Engineer: What surface of the target does this binder cover?

Analyst: A patch of strands and adjoining loops on a PilZ domain-containing protein from Microvirgula, mixing hydrophobic side chains, aspartates and glycines. The binder is a nanobody. Every structure and binding outcome discussed here is computed, not measured.

Engineer: Here are the sequences, each numbered sequentially rather than by an antibody scheme.

Target: MPFDRRRDRRLGRRLPVSLPARMETLDGDIDALCIDLGSDGLALRSDYVPRAGEHIVIAIQAPDVGGQPSAPLRVKAEVRRCNSVGGGLYEIGFRIVERHG

Starting binder: QVQLQESGGGLVQAGGSLRLSCAASGYIRIPNLMGWYRQAPGKEREFVAAIGRRGFTEYADSVKGRFTISRDNAKNTVYLQMNSLKPEDTAVYYCAAAIIGSGITWYWGQGTQVTVSS

The predicted pose of the binder on its target:
Amino acid sequence: MPFDRRRDRRLGRRLPVSLPARMETLDGDIDALCIDLGSDGLALRSDYVPRAGEHIVIAIQAPDVGGQPSAPLRVKAEVRRCNSVGGGLYEIGFRIVERHG
Amino acid sequence: QVQLQESGGGLVQAGGSLRLSCAASGYIRIPNLMGWYRQAPGKEREFVAAIGRRGFTEYADSVKGRFTISRDNAKNTVYLQMNSLKPEDTAVYYCAAAIIGSGITWYWGQGTQVTVSS
């Protein structure tokens, strides 16, 4: 496919990443992998199937800068999409609503 | 070393049932996903069923309504109840587990043979 309209229509910059993340839901903490992180949104891979519009606090292990550990990033984010990627894994897209600190 | 050990395979007549089990041995976290894949001779390995830590399930269309996946997180064990078995279900069944951390790490069992005779 020579063209992906979603990639061309992203608002703000988003970077591919591979960062440990944790979703803090009403039913407990859920492991995830952050695969896309930007100023206005993020995407996770996980075995969790959220409700549409669910607000979740997400803790993301920030990448090291200059060989130094970074403080974790915490955001409150709204679920915008959830798509199966096969094998029982889901890709969950979020809009960032609130940043911690 | 983490290992997955399948059990419960064998020979069964069409229309019959089998229950597969898969247990993790060695030190591991509770896997985020456990599931089953299968491979028949001359075919590519295909997804059968998966279950997450919270109990969400996914099934291949070919097995929906006939197979049921379940797990016991305390034992790091996944089960596949296979009912209404058909000759086309004949395959080596592989247990799989995924741990989500700094990436997604997959562990695979050695496989157990299921043979469904007519």
């Amino acid at each position: 496919m020579p063209f992906d309209r979603r990639r061309d229509r992203r608002l703000g910059r988003r970077l591919p990443v591979s960062l440990p993340a944790r979703m803090e839901t009403l039913d407990g903490d859920i492991d995830a992998l952050c695969i896309d992180l930007g100023s206005d949104g993020l995407a996770l891979r996980s075995d969790y199937v959220p409700r549409a519009g669910e607000h979740i606090v997400i803790a993301i292990q920030a990448p090291d800068v200059g060989g130094q550990p970074s403080a974790p990033l915490r955001v409150k984010a709204e679920v915008r999409r959830c798509n199966s990627v096969g094998g029982g894994l889901y890709e969950i897209g979020f809009r960032i609503v609130e940043r911690h600190g | 070393q983490v290992q997955l050990q399948e059990s419960g395979g064998g020979l069964v007549q069409a229309g019959g049932s089998l229950r597969l089990s898969c247990a993790a041995s060695g030190y591991i976290r509770i896997p985020n996903l456990m599931g089953w894949y299968r491979q028949a001779p001359g075919k590519e390995r295909e997804f059968v069923a998966a279950i997450g830590r919270r109990g969400f399930t996914e099934y291949a269309d070919s097995v929906k309504g006939r197979f049921t996946i379940s797990r016991d997180n305390a034992k790091n064990t996944v089960y596949l109840q296979m009912n209404s078995l058909k000759p086309e279900d004949t395959a080596v069944y592989y247990c799989a587990a995924a741990i989500i951390g700094s990436g997604i790490t997959w562990y695979w069992g050695q496989g157990t043979q299921v043979t469904v005779s007519s």

The starting binder is our baseline until a variant improves on it. Its Arg29 forms a salt bridge with target Asp31, and its Ser102 makes a backbone hydrogen bond to target Ser18. In what direction, if any, would R29L with S102T move binding?

Analyst: Sharply downward, in the prediction. No reliable pose emerges. Leucine cannot keep the salt bridge, which may matter, but the two mutations' effects cannot be separated.

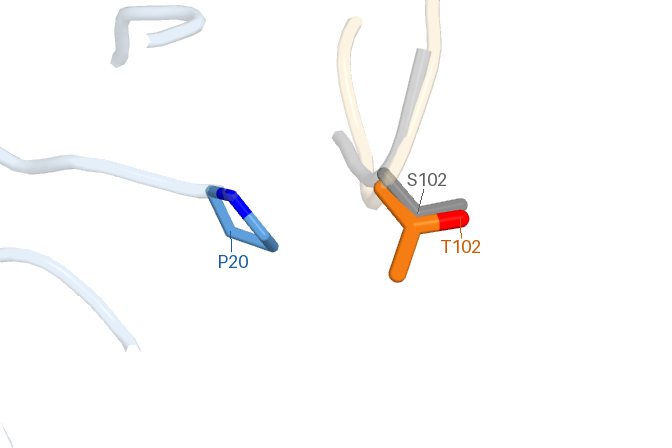
S102T near target Pro20, overlaid on the earlier pose, with the old side chain gray, the new one orange and the target blue. In every panel, a dashed line is a polar contact in that particular model; only those that persist from model to model count as bonds in the text.

Engineer: Binder Leu33 in CDR1 rests against target Asp47, Gly88 and Leu89, and binder Phe56 in CDR2 against target Val49. Do L33G and F56N leave binding better or worse?

Analyst: Better, as predicted binding goes, and both enter the baseline. Binder Gly33 only grazes the target, while Asn56 meets target Val49 and Tyr90. Binder Asn32 gains a hydrogen bond to target Asp47, and binder Ala50 reaches target Gly87, though some other contacts disappear. Less bulk may let the surfaces settle together, but neither mutation can take sole credit.

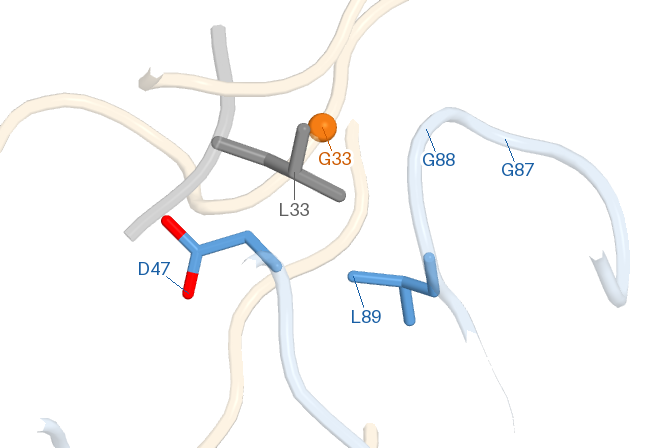
L33G with target Asp47, Gly87, Gly88 and Leu89.

Engineer: In CDR3, Ile100 lies against target Ala32, Leu33 and Ser46. Up, down or flat for I100L?

Analyst: Predicted binding is far down. Leucine only skims that patch, and binder Arg53 loses its packing against target Asp47. The side chains are equal in size, so isoleucine's branch near the backbone probably supplies the fit.

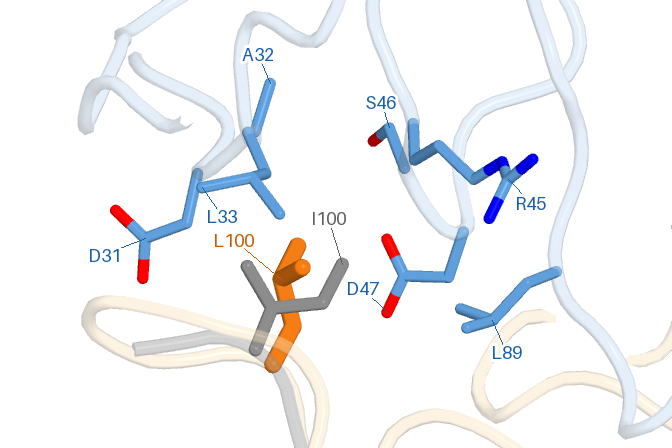
I100L among target residues including Ala32, Leu33 and Ser46.

Engineer: Binder Arg29 still pairs with target Asp31, and binder Ala50 touches target Gly87. Which way would R29H with A50I move binding?

Analyst: Steeply downward in the model, with no dependable pose. Mostly neutral histidine is a poor salt-bridge partner, and isoleucine could crowd the target's glycine loop. Either might be responsible.

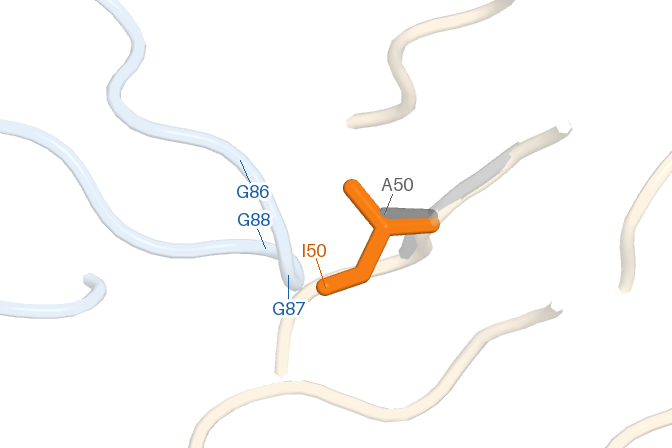
A50I overlaid on the earlier pose, beside target Gly86, Gly87 and Gly88.

Engineer: Binder Gly52 just brushes target Gly88. Is G52S better or worse than the baseline?

Analyst: Better by prediction, so it is carried forward. Serine packs against target Gly88, probably filling a small gap. Binder Met34 gains a backbone-to-backbone hydrogen bond with target Gly87, and binder Arg54 gains packing against target Asp47 and Tyr48. The binder's Arg29 salt bridge disappears, so this pose apparently does without it.

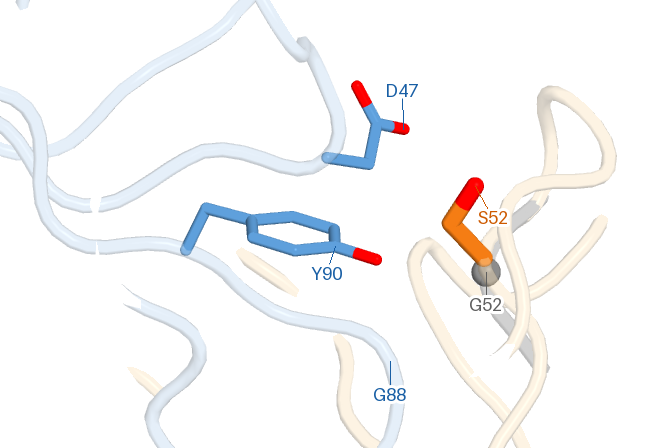
G52S with target Asp47, Gly88 and Tyr90.

Engineer: Binder Gly33 lightly touches target Gly87, Gly88 and Leu89, as binder Gly101 does target Pro20 and Leu33. Up, down or flat for G33D with G101K?

Analyst: Far down, computationally, and the binder cannot be placed with confidence. Both mutations add bulk and charge where glycine may provide clearance or backbone freedom.

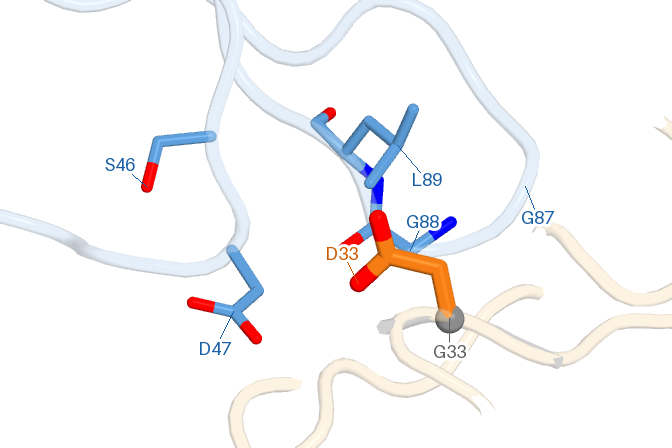
G33D overlaid on the earlier pose, near target Asp47, Gly87, Gly88 and Leu89.

Engineer: Binder Thr57 has marginal contact with target Tyr90. Where, if anywhere, does T57V move binding?

Analyst: Predicted binding stays about level, and the baseline keeps threonine. Valine has a similar shape and the same faint contact, suggesting that the hydroxyl contributes little.

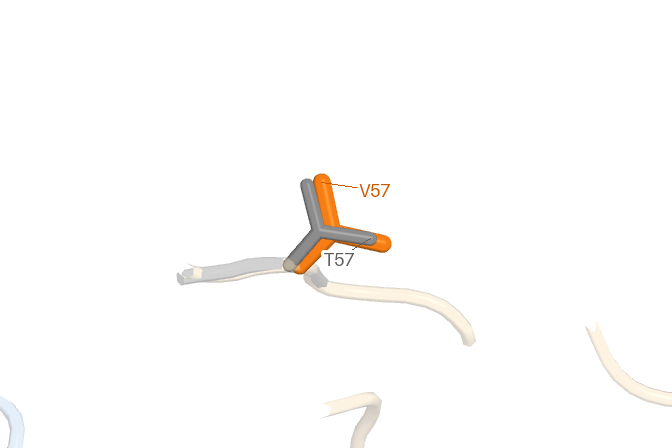
T57V, with no target residue close enough to draw.

Engineer: Binder Ala50 sits against target Gly87, and binder Ile51 grazes target Gly88. Better or worse with A50I and I51V?

Analyst: Much worse, the model says. Val51 has no steady contact. Ile50 touches target Gly87 and Gly88, and the binder's Arg29 salt bridge returns, but binder Met34 and Tyr37 lose their hydrogen bonds to the backbone of target Gly87. The larger side chain plausibly displaces that loop from its partners, though I51V may contribute.

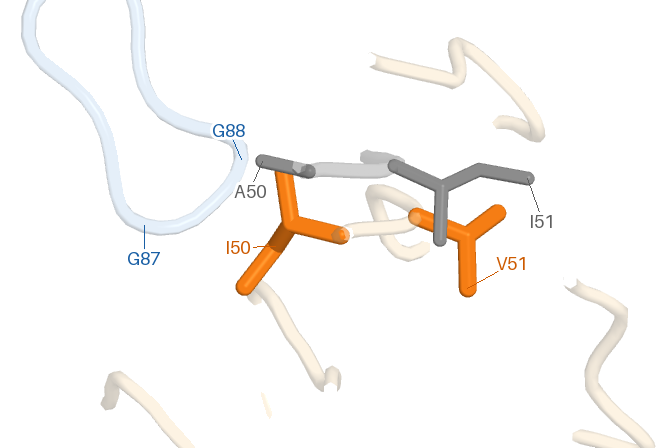
A50I and I51V with target Gly87 and Gly88.

Engineer: Binder Asn32 packs against target Asp47 and hydrogen-bonds to it. Is N32L up, down or flat?

Analyst: Down, by a large predicted margin, with no trustworthy pose. Leucine is roughly asparagine's shape, but its side chain cannot donate a hydrogen bond, so the carboxylate probably loses an important partner.

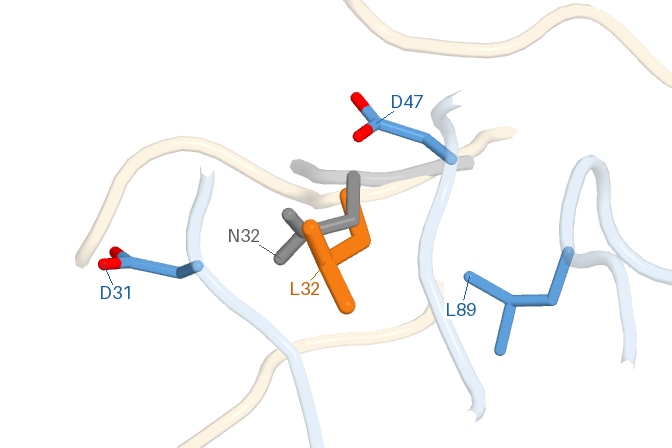
N32L with target Asp31, Asp47 and Leu89.

Engineer: Binder Arg54 contacts target Ile30 and Tyr48 and forms a salt bridge with target Asp47, the partner of binder Asn32. In what direction would N32L with R54L take binding?

Analyst: Far downward in the prediction, again without a convincing pose. The pair strips two polar partners from one acidic residue, although N32L alone already suffices for a large drop.

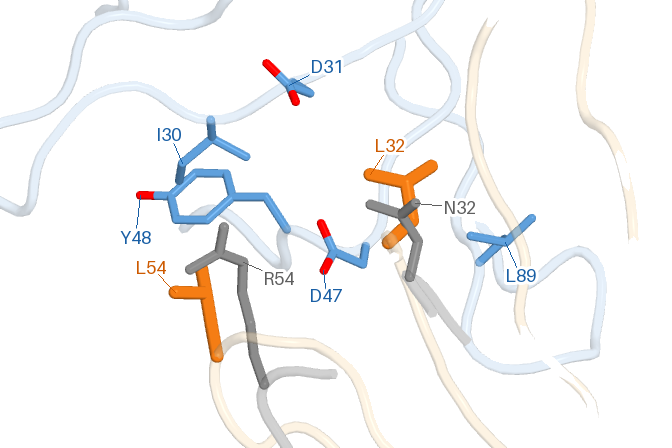
R54L and N32L near target Ile30, Asp47 and Tyr48.

Engineer: Binder Asn56 touches target Val49 and Tyr90. Binder Glu58 touches target Ser84 and hydrogen-bonds to that same tyrosine. Are N56G and E58D better or worse?

Analyst: Neither; modelled binding is about equal, and the baseline stands. Gly56 gives up most contact, but the shorter Asp58 hydrogen-bonds to target Ser84, and binder Ser52 to the backbone of target Asp47. The gains may offset the losses.

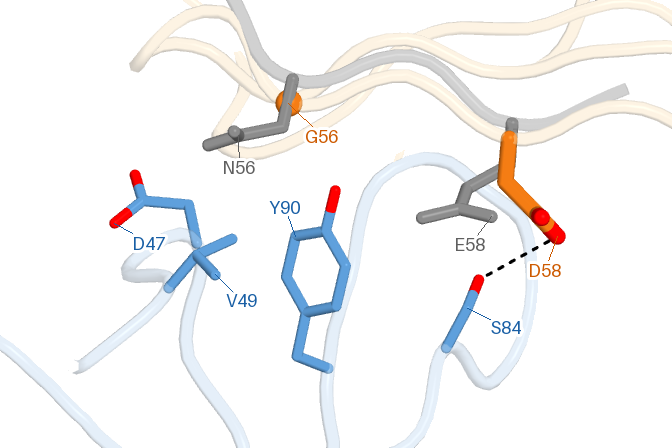
E58D and N56G with target Asp47, Val49, Ser84 and Tyr90.

Engineer: Now pair N32L with N56Q, changing the binder's contacts with target Asp47 and with target Val49 and Tyr90, respectively. Up, down or flat?

Analyst: Expected binding is far down. Leu32 lies against target Leu89 instead, and Gln56 keeps only target Val49. Binder Met34 loses its backbone bond and Ser52 its packing. New hydrophobic contact seems a poor replacement for asparagine's hydrogen bond.

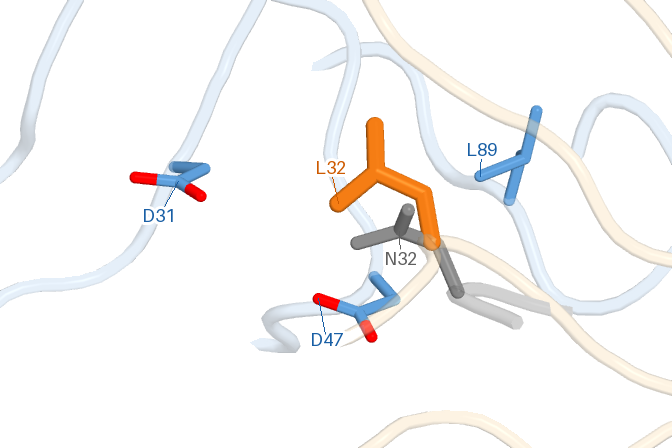
N32L beside target Asp31, Asp47 and Leu89.

Engineer: With binder Asn32 bonded to target Asp47, and binder Gly101 skimming target Pro20 and Leu33, which way do N32R and G101W send binding?

Analyst: Strongly downward, as computed, and no pose is reliable. Arginine could pair with aspartate in principle, but may be too long here. Tryptophan's bulk is another possible cause.

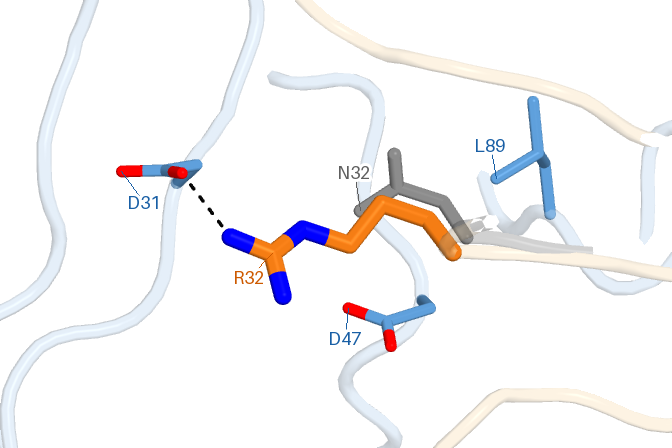
N32R with target Asp31, Asp47 and Leu89.

Engineer: Take A50I, at the contact with target Gly87, plus G101R, at the light contact with target Pro20 and Leu33. Better or worse?

Analyst: Far worse in the model. Arg101 remains peripheral. Ile50 again touches target Gly87 and Gly88 while the hydrogen bonds from binder Met34 and Tyr37 vanish. That repetition implicates bulk at position 50, although A50I never appears alone.

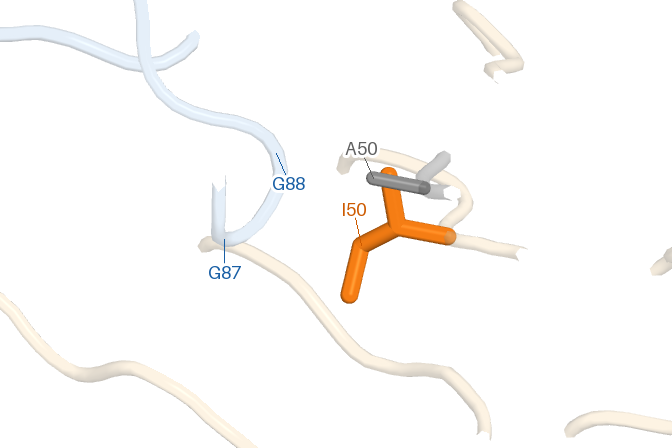
A50I with target Gly87 and Gly88.

Engineer: Binder Ser52 nestles against target Gly88. Up, down or flat for S52L?

Analyst: Down heavily, by prediction, with no credible placement. Since serine outperforms both glycine and leucine, the space probably suits a small side chain, and perhaps a polar one.

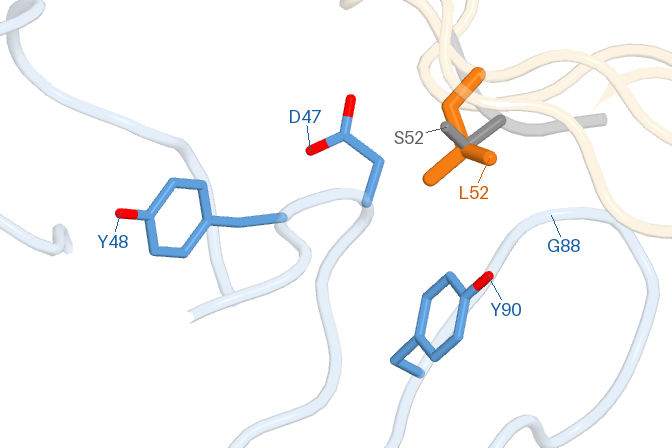
S52L with target Asp47, Tyr48, Gly88 and Tyr90.

Engineer: Binder Ser102 now only brushes target Ser18, Pro20 and Leu33. Does S102F move binding in either direction?

Analyst: No, predicted binding roughly holds, and serine stays. Phe102 packs against target Pro20 and makes a backbone hydrogen bond to target Ser18. These added contacts do not explain the lack of gain.

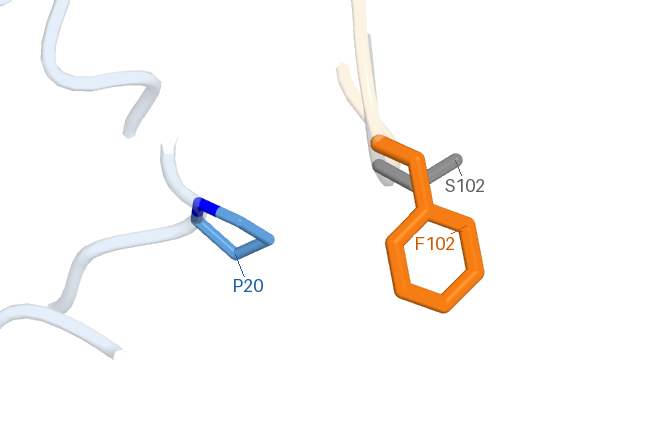
S102F with target Pro20.

Engineer: Binder Trp106 rests on target Gly87, while binder Gly101 grazes target Pro20 and Leu33. Better or worse with G101N and W106A?

Analyst: Much worse, computationally. Asn101 adds little contact, Ala106 has no steady partner, and binder Met34 and Glu58 lose their hydrogen bonds to target Gly87 and Tyr90, respectively. The tryptophan ring may brace the target's loop, though replacing glycine could also cost something.

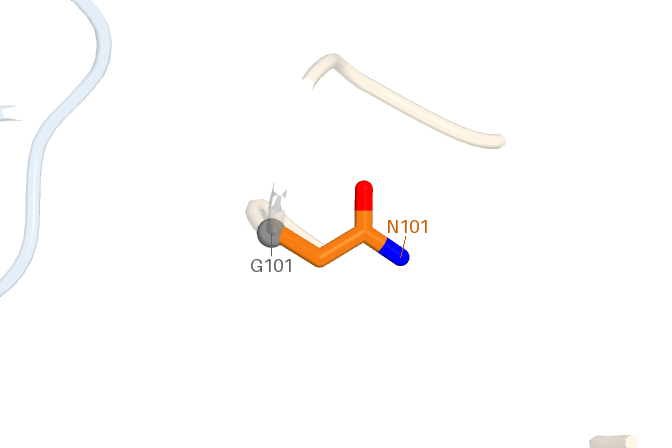
G101N, with no target residue near enough to show.

Engineer: Binder Arg54 engages target Ile30, Asp47 and Tyr48, and binder Ile104 covers target Leu33, Arg45 and Leu89. Up, down or flat for R54N with I104L?

Analyst: Down in the prediction, plainly but not drastically. Asn54 makes no steady contact, so its salt bridge is gone. Leu104 retains only target Leu89, which binder Ile100 no longer packs against. Lost charge pairing and thinner packing may both count.

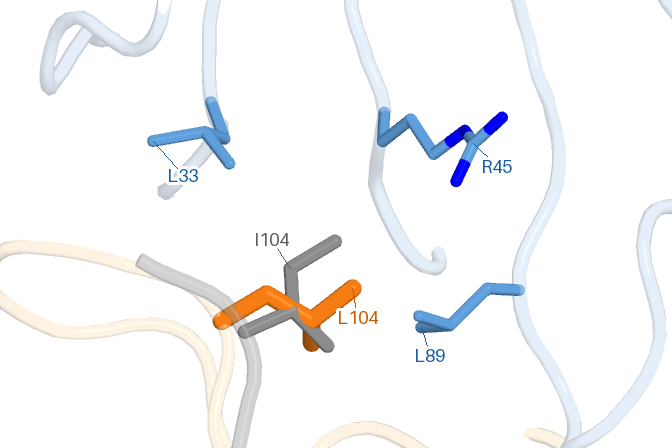
I104L with target Leu33, Arg45 and Leu89.

Engineer: In the baseline, Ile100 meets target Ala32, Ser46 and Leu89, and Ile104 meets target Leu33, Arg45 and Leu89. Which way would I100L with I104L move binding?

Analyst: Far downward, as modelled. Leu100 shifts to target Arg45, Ser46 and Leu89, while Leu104 again keeps only the last of those. Together with I100L alone, this suggests that the patch needs a particular shape as well as hydrophobicity.

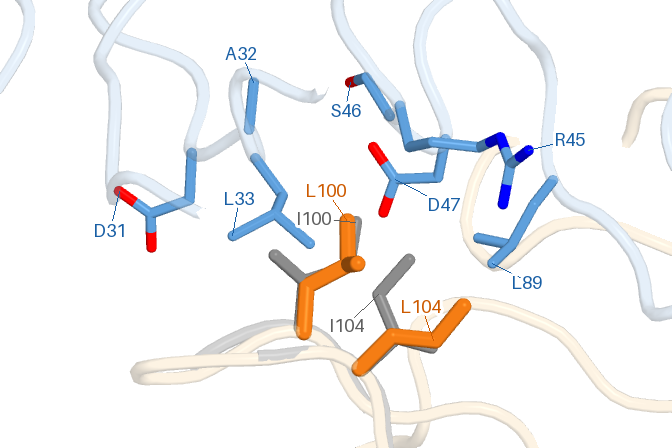
I100L and I104L near target Ala32, Leu33, Arg45, Ser46 and Leu89.

Engineer: Which design comes out best overall?

Analyst: The one carrying L33G, G52S and F56N. It is predicted to bind far better than the start, with moderate confidence in its interface.

Final binder: QVQLQESGGGLVQAGGSLRLSCAASGYIRIPNGMGWYRQAPGKEREFVAAISRRGNTEYADSVKGRFTISRDNAKNTVYLQMNSLKPEDTAVYYCAAAIIGSGITWYWGQGTQVTVSS

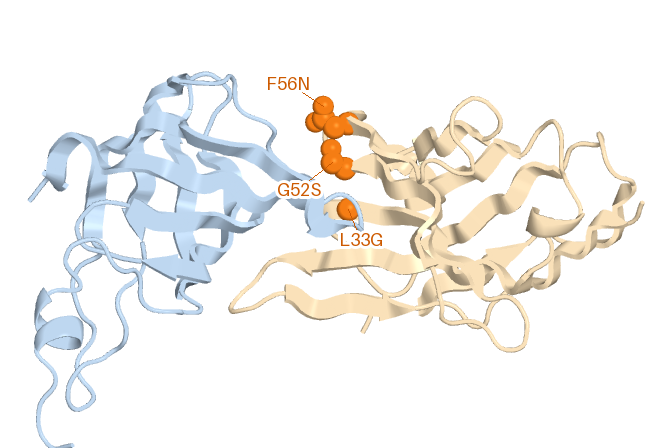
The final complex, with the target pale blue, the binder pale orange and the changed side chains as orange spheres.

Engineer: So what does this target want from a binder?

Analyst: The predictions favor a close fit around target Gly87 and Gly88, whose backbone is accessible because they lack side chains. On the binder, that means small residues at 33, 50 and 52, hydrogen bonds from Tyr37 and the Met34 backbone, and probably the broad ring of Trp106.

They also favor polar partners for target Asp47: a hydrogen bond from binder Asn32 and salt bridges from binder Arg53 and Arg54. The patch around target Ala32, Leu33 and Leu89 suits isoleucine at binder position 100 and, less certainly, 104.

Binder positions 56, 57, 58 and 102 tolerate some change. The predictions argue against crowding the glycine loop, making position 32 hydrophobic or treating leucine as interchangeable with isoleucine. Keeping binder Gly101 is prudent, although its replacements always come with another mutation.